# Nanobody variants against an alphaproteobacterial methylmalonyl-CoA epimerase

Target, methylmalonyl-CoA epimerase from Alphaproteobacteria: MGIDVKEIIKTDKIDHIGIVVPNIEKALEHYKNVFNKIGSKPIISETQNVKISFIKFSNITLELIEPISEKSPISNFLKKNPLGGMHHIGLEVDDLNNTYSDAKNNDLEPLSKPVKGYHGRDLFFLHPKKMMNTLFEILSKN

Starting nanobody, numbered sequentially like the target: QVQLQESGGGLVQAGGSLRLSCAASGSISGFIGMGWYRQAPGKQREFVAISVAGQMLYAGSVKGRFTISRDNAKNTVYLQMNSLEPEDTAVYYCNVVDRSGSYWGQGTQVTVSA

A model of the two together, with the target as the first chain:
């Protein structure tokens, strides 16, 4: 490599796209009909106030999220988007702690320190104002 | 623009519990997250918990003892703090994240005596 281009966040992989839906069973049936893809059995997280399912493609995963109460972190998204929609993009990185430090030092405004998320992977989010109004979730490798 | 009103701090003995509240008002362009940070004397502000993107996320030092929750109708976030330790003594700040920025409360003091 003749030019040393230093990225702030080194990533080669979109891990998942989070999609908020008003009814996860109906969304799963619709995507089965449209794509012939069968999603995972929905899991209810009472502590997170959501129902979650995954549809795996060869290259990325769709994470379907339904809020199960007004206490859910994403209920306000559905109020503004009653039919659902794309909510966030998950990016995988090799070294999450170093990536966090680089993001913080380059004013990308992480919303937390790296912490353990729903499935046990460490993660943090970037403020969407720094990312063209797009919410990015930065995740460790499995 | 966005105004944050924290309440619920105070003095408590180790092992005790407190519940913090933070109500957001004013011009909120879109809710992304609501959470809590804390700052002990002489230390940098540190992350405690945040409700964002369908997840309730916790710093390792408070996980299992603290529970974040929210009432979206009231634009209010809560922090239930159980099994408090002297090391939890700090000013606790509410943080609200919307599409245009991050907003911080004035802080509420939590003091945990041995």
């Amino acid at each position: 490599m003749g030019i040393d281009v230093k990225e702030i966040i080194k990533t080669d992989k979109i891990d998942h796209i989070g999609i908020v839906v008003p009814n996860i069973e109906k969304a799963l049936e619709h995507y089965k009909n449209v794509f012939n893809k069968i999603g995972s059995k929905p899991i209810i997280s009472e502590t997170q106030n959501v129902k979650i399912s995954f549809i795996k493609f060869s290259n990325i995963t769709l994470e379907l999220i339904e809020p199960i109460s007004e206490k859910s972190p994403i209920s306000n998204f559905l109020k503004k988007n009653p039919l659902g929609g794309m909510h966030h993009i998950g990016l995988e990185v090799d070294d999450l702690n170093n990536t966090y430090s680089d993001a913080k030092n380059n004013d990308l405004e992480p919303l937390s320190k790296p912490v353990k998320g729903y499935h046990g992977r460490d993660l943090f989010f970037l403020h969407p104002k720094k990312m063209m109004n797009t919410l990015f979730e930065i995740l460790s490798k499995n | 623009q966005v105004q944050l009103q924290e309440s619920g701090g105070g003095l408590v003995q180790a092992g005790g519990s407190l519940r913090l509240s933070c109500a957001a008002s004013g011009s909120i362009s879109g809710f992304i997250g609501m959470g809590w940070y804390r700052q002990a004397p002489g230390k940098q502000r540190e992350f405690v918990a945040i409700s964002v993107a369908g997840q309730m996320l916790y710093a390792g030092s408070v996980k299992g003892r603290f529970t974040i929750s929210r009432d979206n109708a009231k634009n209010t976030v809560y922090l239930q703090m159980n099994s408090l330790e002297p090391e939890d003594t700090a000013v606790y700040y509410c943080n609200v994240v919307d599409r245009s920025g991050s907003y911080w409360g004035q802080g509420t003091q939590v003091t945990v005596s041995a």

All structures and outcomes described here were computed, and none was measured experimentally.

## 1. Ile32 to Met and Gln55 to Arg

Nanobody Ile32, in CDR1, packed against target Pro128 and Leu135. Gln55, in CDR2, lay against target Tyr118 and hydrogen-bonded to its backbone and to Glu137. The variant was predicted to bind far worse than the starting design. It had no reliable modelled pose, so the loss could not be traced to either mutation.

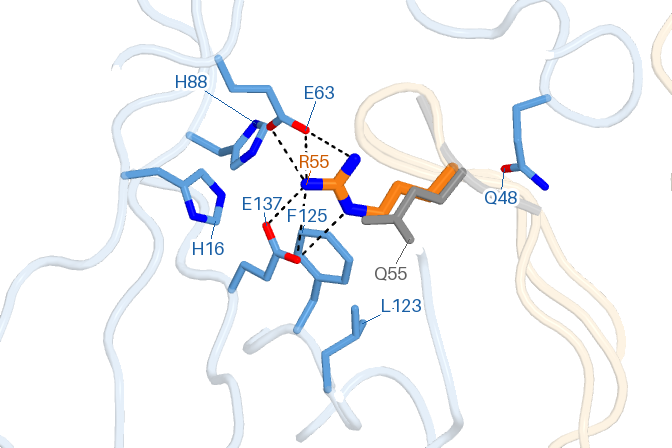
Gln55 to Arg near target Gln48, Glu63, Phe125 and Glu137, with the old side chain gray, the new one orange and target residues blue. Only one of the repeated predictions is pictured each time, with dashes for its possible hydrogen bonds; a bond that most other predictions lack is treated as absent in the text.

## 2. Leu57 to Phe and Asp98 to Arg

Leu57 of CDR2 rested on target strand residues Val115, Leu123 and Phe125, while Asp98 of CDR3 made a backbone hydrogen bond to target His127. Predicted affinity fell sharply. The complex could not be modelled with confidence; a ring crowding the hydrophobic patch and the charge reversal were both possible causes.

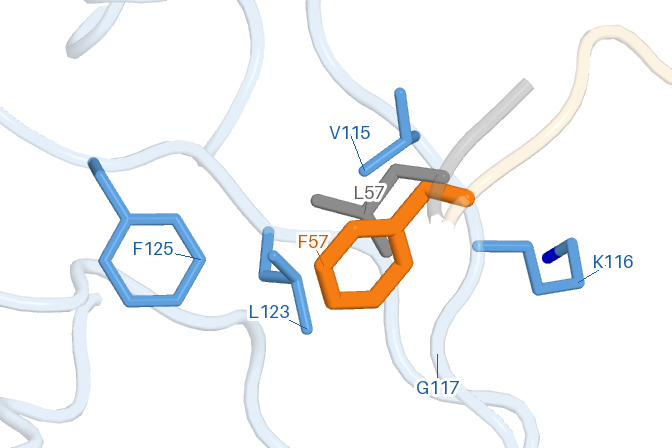
Leu57 to Phe beside target Val115, Leu123 and Phe125.

## 3. Asp98 to Leu and Gly101 to Pro

Both CDR3 residues hydrogen-bonded through their backbones to target His127. Predicted binding was weaker than for the starting design. Leu98 kept its bond, but Pro101 only grazed His127. Proline lacks an amide hydrogen and restricts the backbone, which may have mattered, although it was not tested alone.

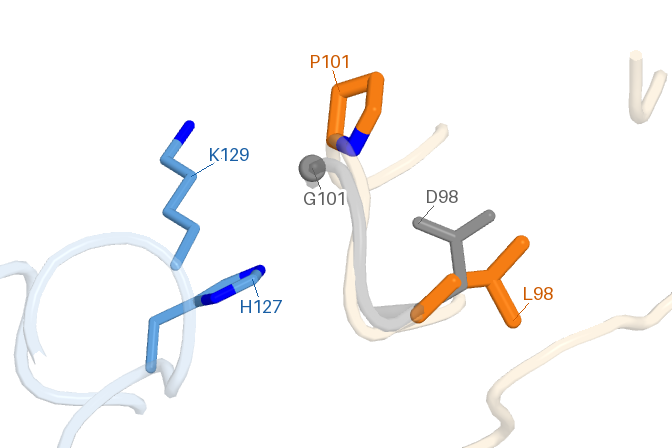
Asp98 to Leu and Gly101 to Pro near target His127 and Lys129.

## 4. Val52 to Ile and Gly101 to Ser

Val52 in CDR2 contacted target Phe125, and Gly101 had its backbone bond to target His127. The pair gave a predicted gain and became the running best. Ile52 reached target Leu135 as well as Phe125, plausibly filling hydrophobic space with its extra carbon. Ser101 preserved the backbone bond, and neighbouring Ser102 gained a hydrogen bond to His127. Either mutation could have been responsible.

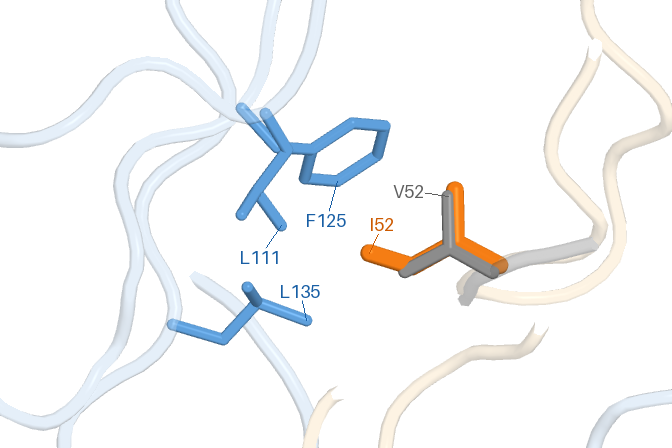
Val52 to Ile among target Leu111, Phe125 and Leu135.

## 5. Phe31 to Tyr and Ser101 to Arg

Phe31 in CDR1 only brushed target helix residue Asn76, and Ser101 bonded through its backbone to target His127. Predicted affinity was essentially unchanged, and the running best was retained. Tyr31 remained peripheral and Arg101 kept the bond, suggesting that neither side chain contributed much.

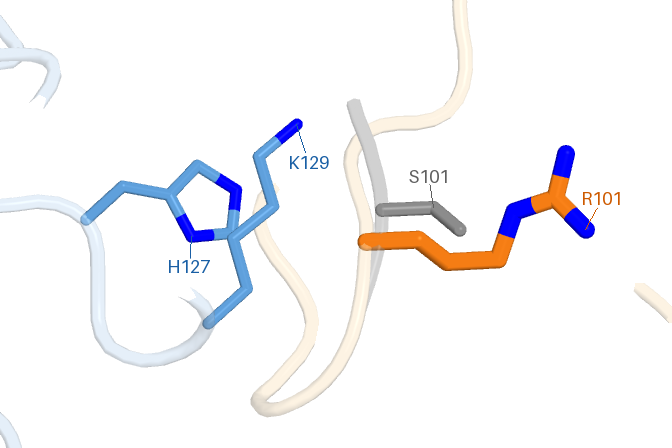
Ser101 to Arg near target His127 and Lys129.

## 6. Asp98 to Glu

In the running best, Asp98 still made its backbone bond to target His127. This single mutation was expected to enhance affinity and was carried forward. Glu98 lost the bond and only skimmed His127 and Pro128. Elsewhere, nanobody Val97 gained packing on target Pro128 and Met56 a backbone bond to target Gln48, while Ser102 lost hydrogen bonds. The contacts did not clearly explain the gain.

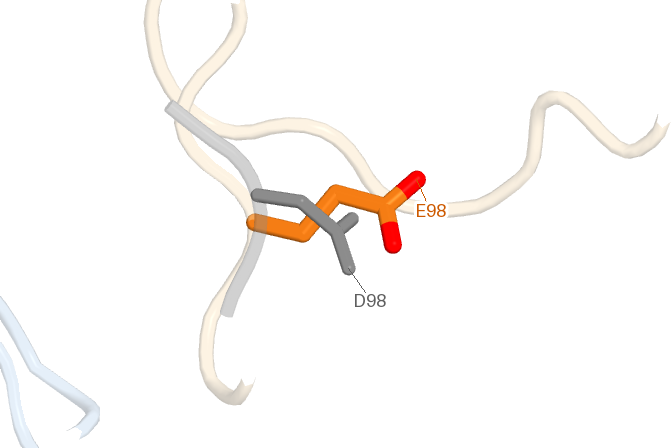
Asp98 to Glu, with no target residue near enough to be drawn.

## 7. Ile52 to Val and Gln55 to His

Nanobody Ile52 covered target Phe125 and Leu135, and Gln55 hydrogen-bonded to target Glu137 and the Tyr118 backbone. A large predicted loss followed. Val52 no longer reached Leu135, and His55 packed against Tyr118, His119 and Phe125 but made neither hydrogen bond. The rigid ring probably could not position its polar groups as glutamine had, though the reversion at 52 may also have contributed.

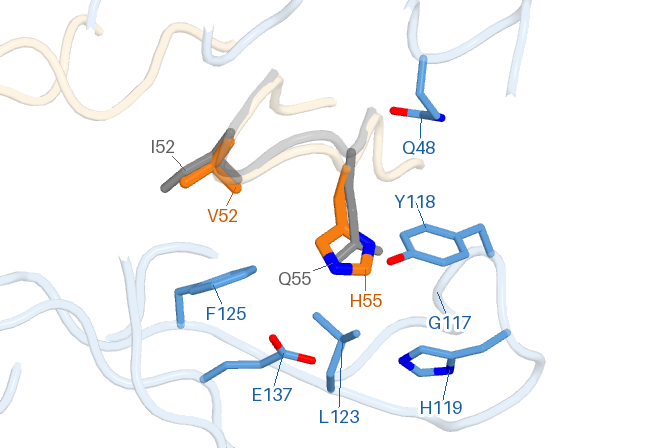
Gln55 to His and Ile52 to Val near target Tyr118, His119, Phe125 and Glu137.

## 8. Ser51 to Ala and Leu57 to Trp

Within CDR2, Ser51 lay against target Pro73, and Leu57 against target Val115, Leu123 and Phe125. The variant was predicted to bind much worse than the running best. No dependable pose emerged. As with phenylalanine, an aromatic ring at 57 may have been too bulky, but the loss of the serine hydroxyl was not assessed separately.

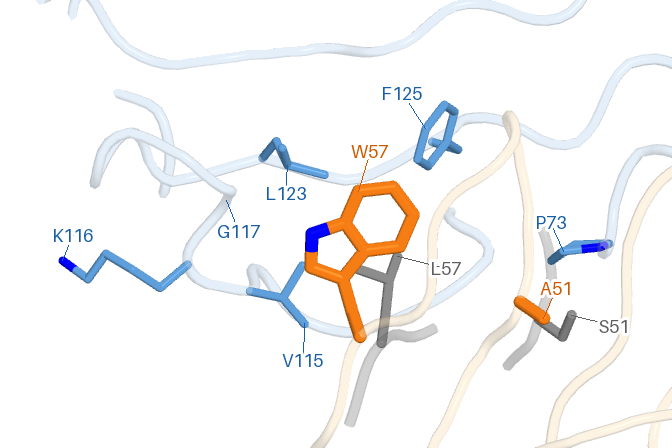
Leu57 to Trp and Ser51 to Ala near target Pro73, Val115, Leu123 and Phe125.

## 9. Leu57 to Lys

This time Leu57, the CDR2 contact with target Val115, Leu123 and Phe125, was mutated alone. Predicted binding was far weaker. The nanobody could not be placed confidently, perhaps because a charge against these nonpolar residues would shed water without finding a partner. With the aromatic variants, this suggested that the patch selected for both hydrophobicity and shape.

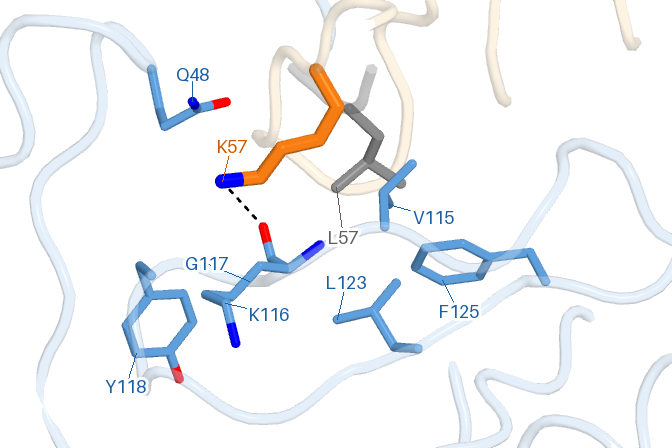
Leu57 to Lys beside target Val115, Leu123 and Phe125.

## 10. Gly54 to Glu and Met56 to Leu

Gly54 of CDR2 lightly touched target Gln48, Val50, Pro73 and Ile74. Met56 packed on Gln48 and made a backbone bond to it. Predicted affinity rose, making this the running best. Glu54 now supplied a backbone bond to Gln48 and packed against target Ile52, Ile65 and Tyr118, while Leu56 contacted Thr47 and Gln48. The added packing may have outweighed both Glu54's proximity to acidic target Glu63 and Glu137 and the loss of Gln55's bond to Glu137. Neither mutation was tested alone.

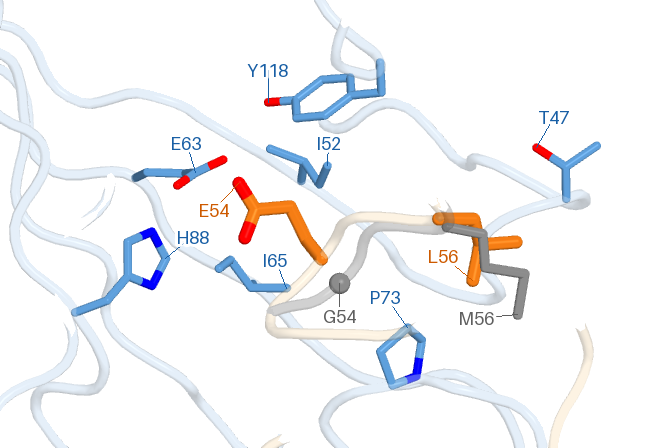
Gly54 to Glu and Met56 to Leu near target Thr47, Ile52, Glu63, Ile65 and Tyr118.

## 11. Ala53 to Ile and Tyr58 to His

In CDR2, Ala53 sat against target Phe125, and Tyr58 made marginal contact with target Val115. The mutations were expected to reduce affinity greatly. His58 stayed marginal, whereas Ile53 added contacts with target Ile74, His87, His88 and Leu135. Nanobody Glu54 lost its packing on target Ile65, so the larger residue may have displaced the loop.

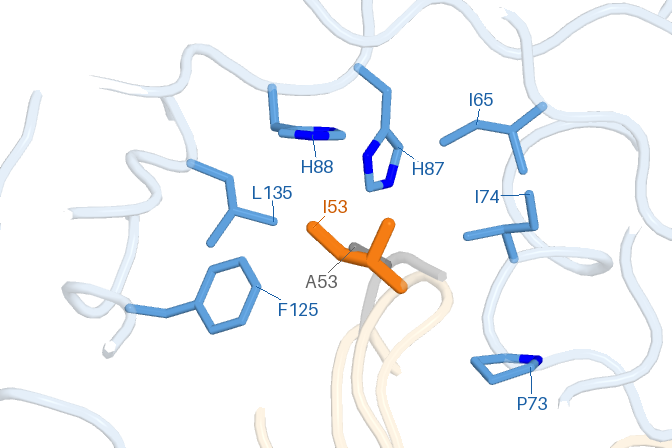
Ala53 to Ile among target Ile74, His87, His88, Phe125 and Leu135.

## 12. Gln55 to Thr and Ser102 to Phe

Gln55 bonded to the target Tyr118 backbone and packed on Tyr118 and Phe125; Ser102 of CDR3 lay against target His127. Predicted affinity dropped steeply. Phe102 added contact with target Leu111, which nanobody Ile50 ceased to touch. Thr55 kept the packing but lost the hydrogen bond, probably being too short. The two effects could not be separated.

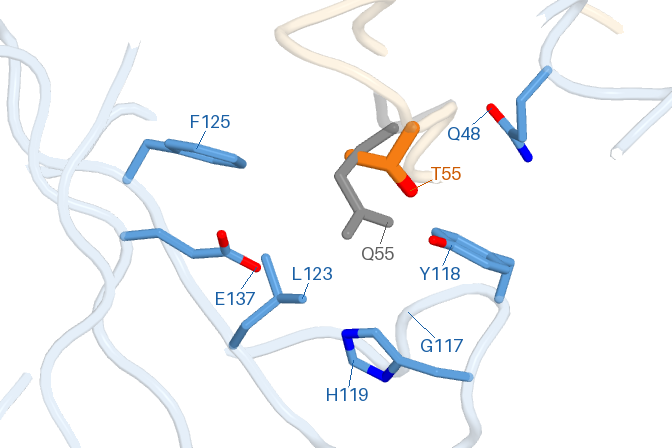
Gln55 to Thr near target Tyr118, Phe125 and Glu137.

## 13. Phe31 to Leu and Ala53 to Val

Phe31 was at the fringe of target Asn76, and Ala53 contacted target Phe125. This combination was predicted to bind worse. Leu31 remained at the fringe. Val53 reached target Ile74 and His87, but nanobody Ile50 and Ile52 lost their respective contacts with target Leu111 and Leu135. Crowding at 53 was again a plausible, unproven cause.

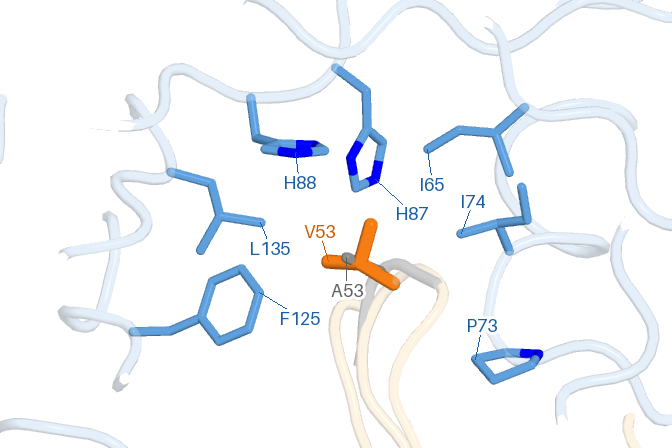
Ala53 to Val among target Ile74, His87, Phe125 and Leu135.

## 14. Ala53 to Trp and Glu54 to Asn

Ala53 touched target Phe125. Glu54 made a backbone bond to target Gln48 and packed on target Ile52, Ile65 and Tyr118, close to two acidic residues. The result was a large predicted loss. Trp53 contacted Ile74 and His87 instead of Phe125. Asn54 removed the charge and hydrogen-bonded to Glu63 and Tyr118, but gave up the Gln48 bond and the packing on target Ile52. Bulk at 53 may have masked any benefit.

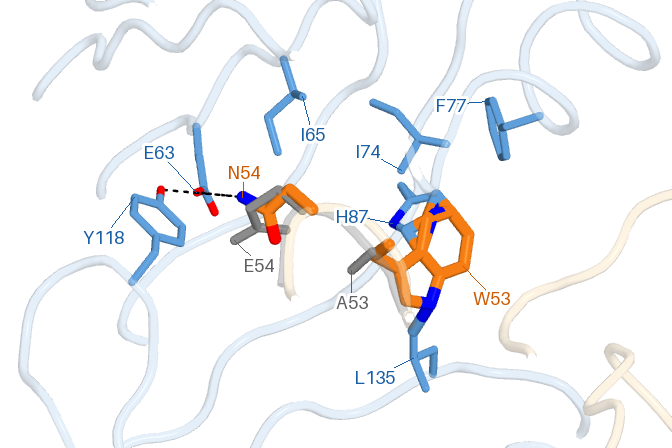
Glu54 to Asn and Ala53 to Trp near target Glu63, Ile65, Ile74, His87 and Tyr118.

## 15. Phe31 to Pro

Phe31 of CDR1 had only glancing contact with target Asn76. Predicted binding was about the same, and the mutation was not kept. Pro31 made a backbone hydrogen bond to Asn76, while nanobody Ile50 and Val97 lost packing on target Leu111 and Pro128, respectively. The aromatic ring appeared dispensable at this edge.

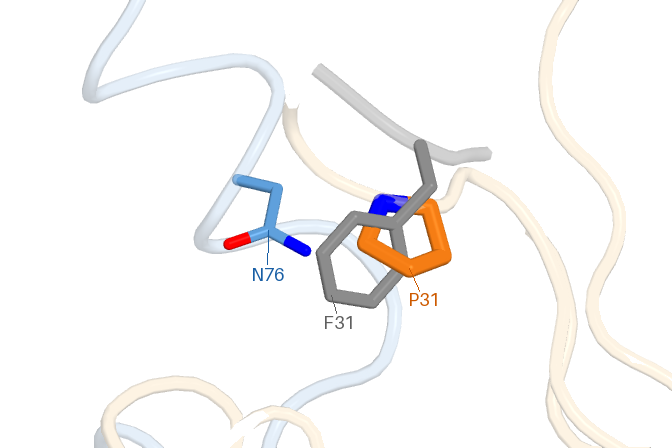
Phe31 to Pro beside target Asn76.

## 16. Ser29 to Gln and Gln55 to Thr

Ser29 in CDR1 scarcely reached target Lys80, and Gln55 held the target Tyr118 backbone while packing on Tyr118 and Phe125. Predicted affinity fell. Gln29 stayed peripheral, but Thr55 retained only Phe125, and Glu54 also lost contact with Tyr118. As with His55 and the earlier Thr55, the missing hydrogen bond to the Tyr118 backbone offered a likely explanation.

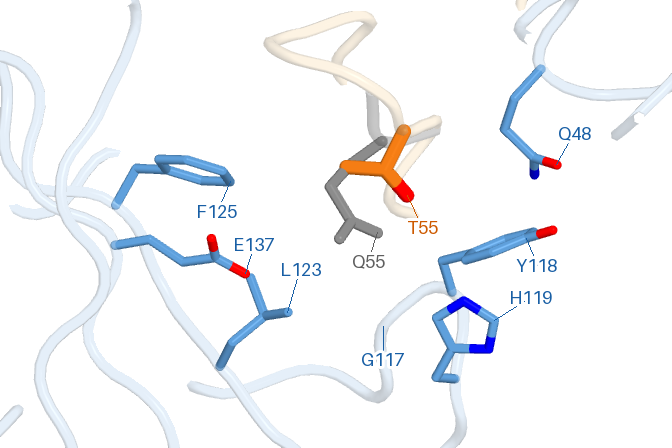
Gln55 to Thr near target Gln48, Tyr118 and Phe125.

## Final design and interface preferences

Variant 10 was the overall best, with a confidently modelled interface and far stronger predicted binding than the starting design. It carried Val52 to Ile, Gly54 to Glu, Met56 to Leu, Asp98 to Glu and Gly101 to Ser.

Final nanobody: QVQLQESGGGLVQAGGSLRLSCAASGSISGFIGMGWYRQAPGKQREFVAISIAEQLLYAGSVKGRFTISRDNAKNTVYLQMNSLEPEDTAVYYCNVVERSSSYWGQGTQVTVSA

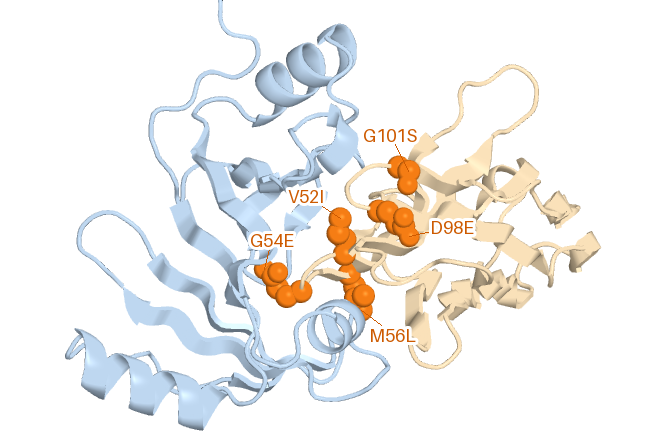
The final complex, with the target pale blue, the nanobody pale orange and side chains that differ from the start as orange spheres.

The predictions favored a closely fitted CDR2 around target Phe125: leucine at 57 against Val115 and Leu123, isoleucine at 52 reaching Leu135, a small alanine at 53, and glutamine at 55 bonding to the Tyr118 backbone. Glu54 and Leu56 were favored as a pair, extending contact to target Ile65 and Thr47. In CDR3, they favored glutamate over aspartate at 98 and a residue at 101 able to keep the backbone bond to target His127. Position 31 was permissive. Framework contacts with target Leu111 and the Glu70 to Asn76 stretch were never mutated directly.

The predictions most directly disfavored lysine at 57. On the evidence of paired mutations, they also argued against aromatic residues at 57, enlarging 53, replacing Gln55 and introducing proline at 101, even where the new side chain touched more of the target.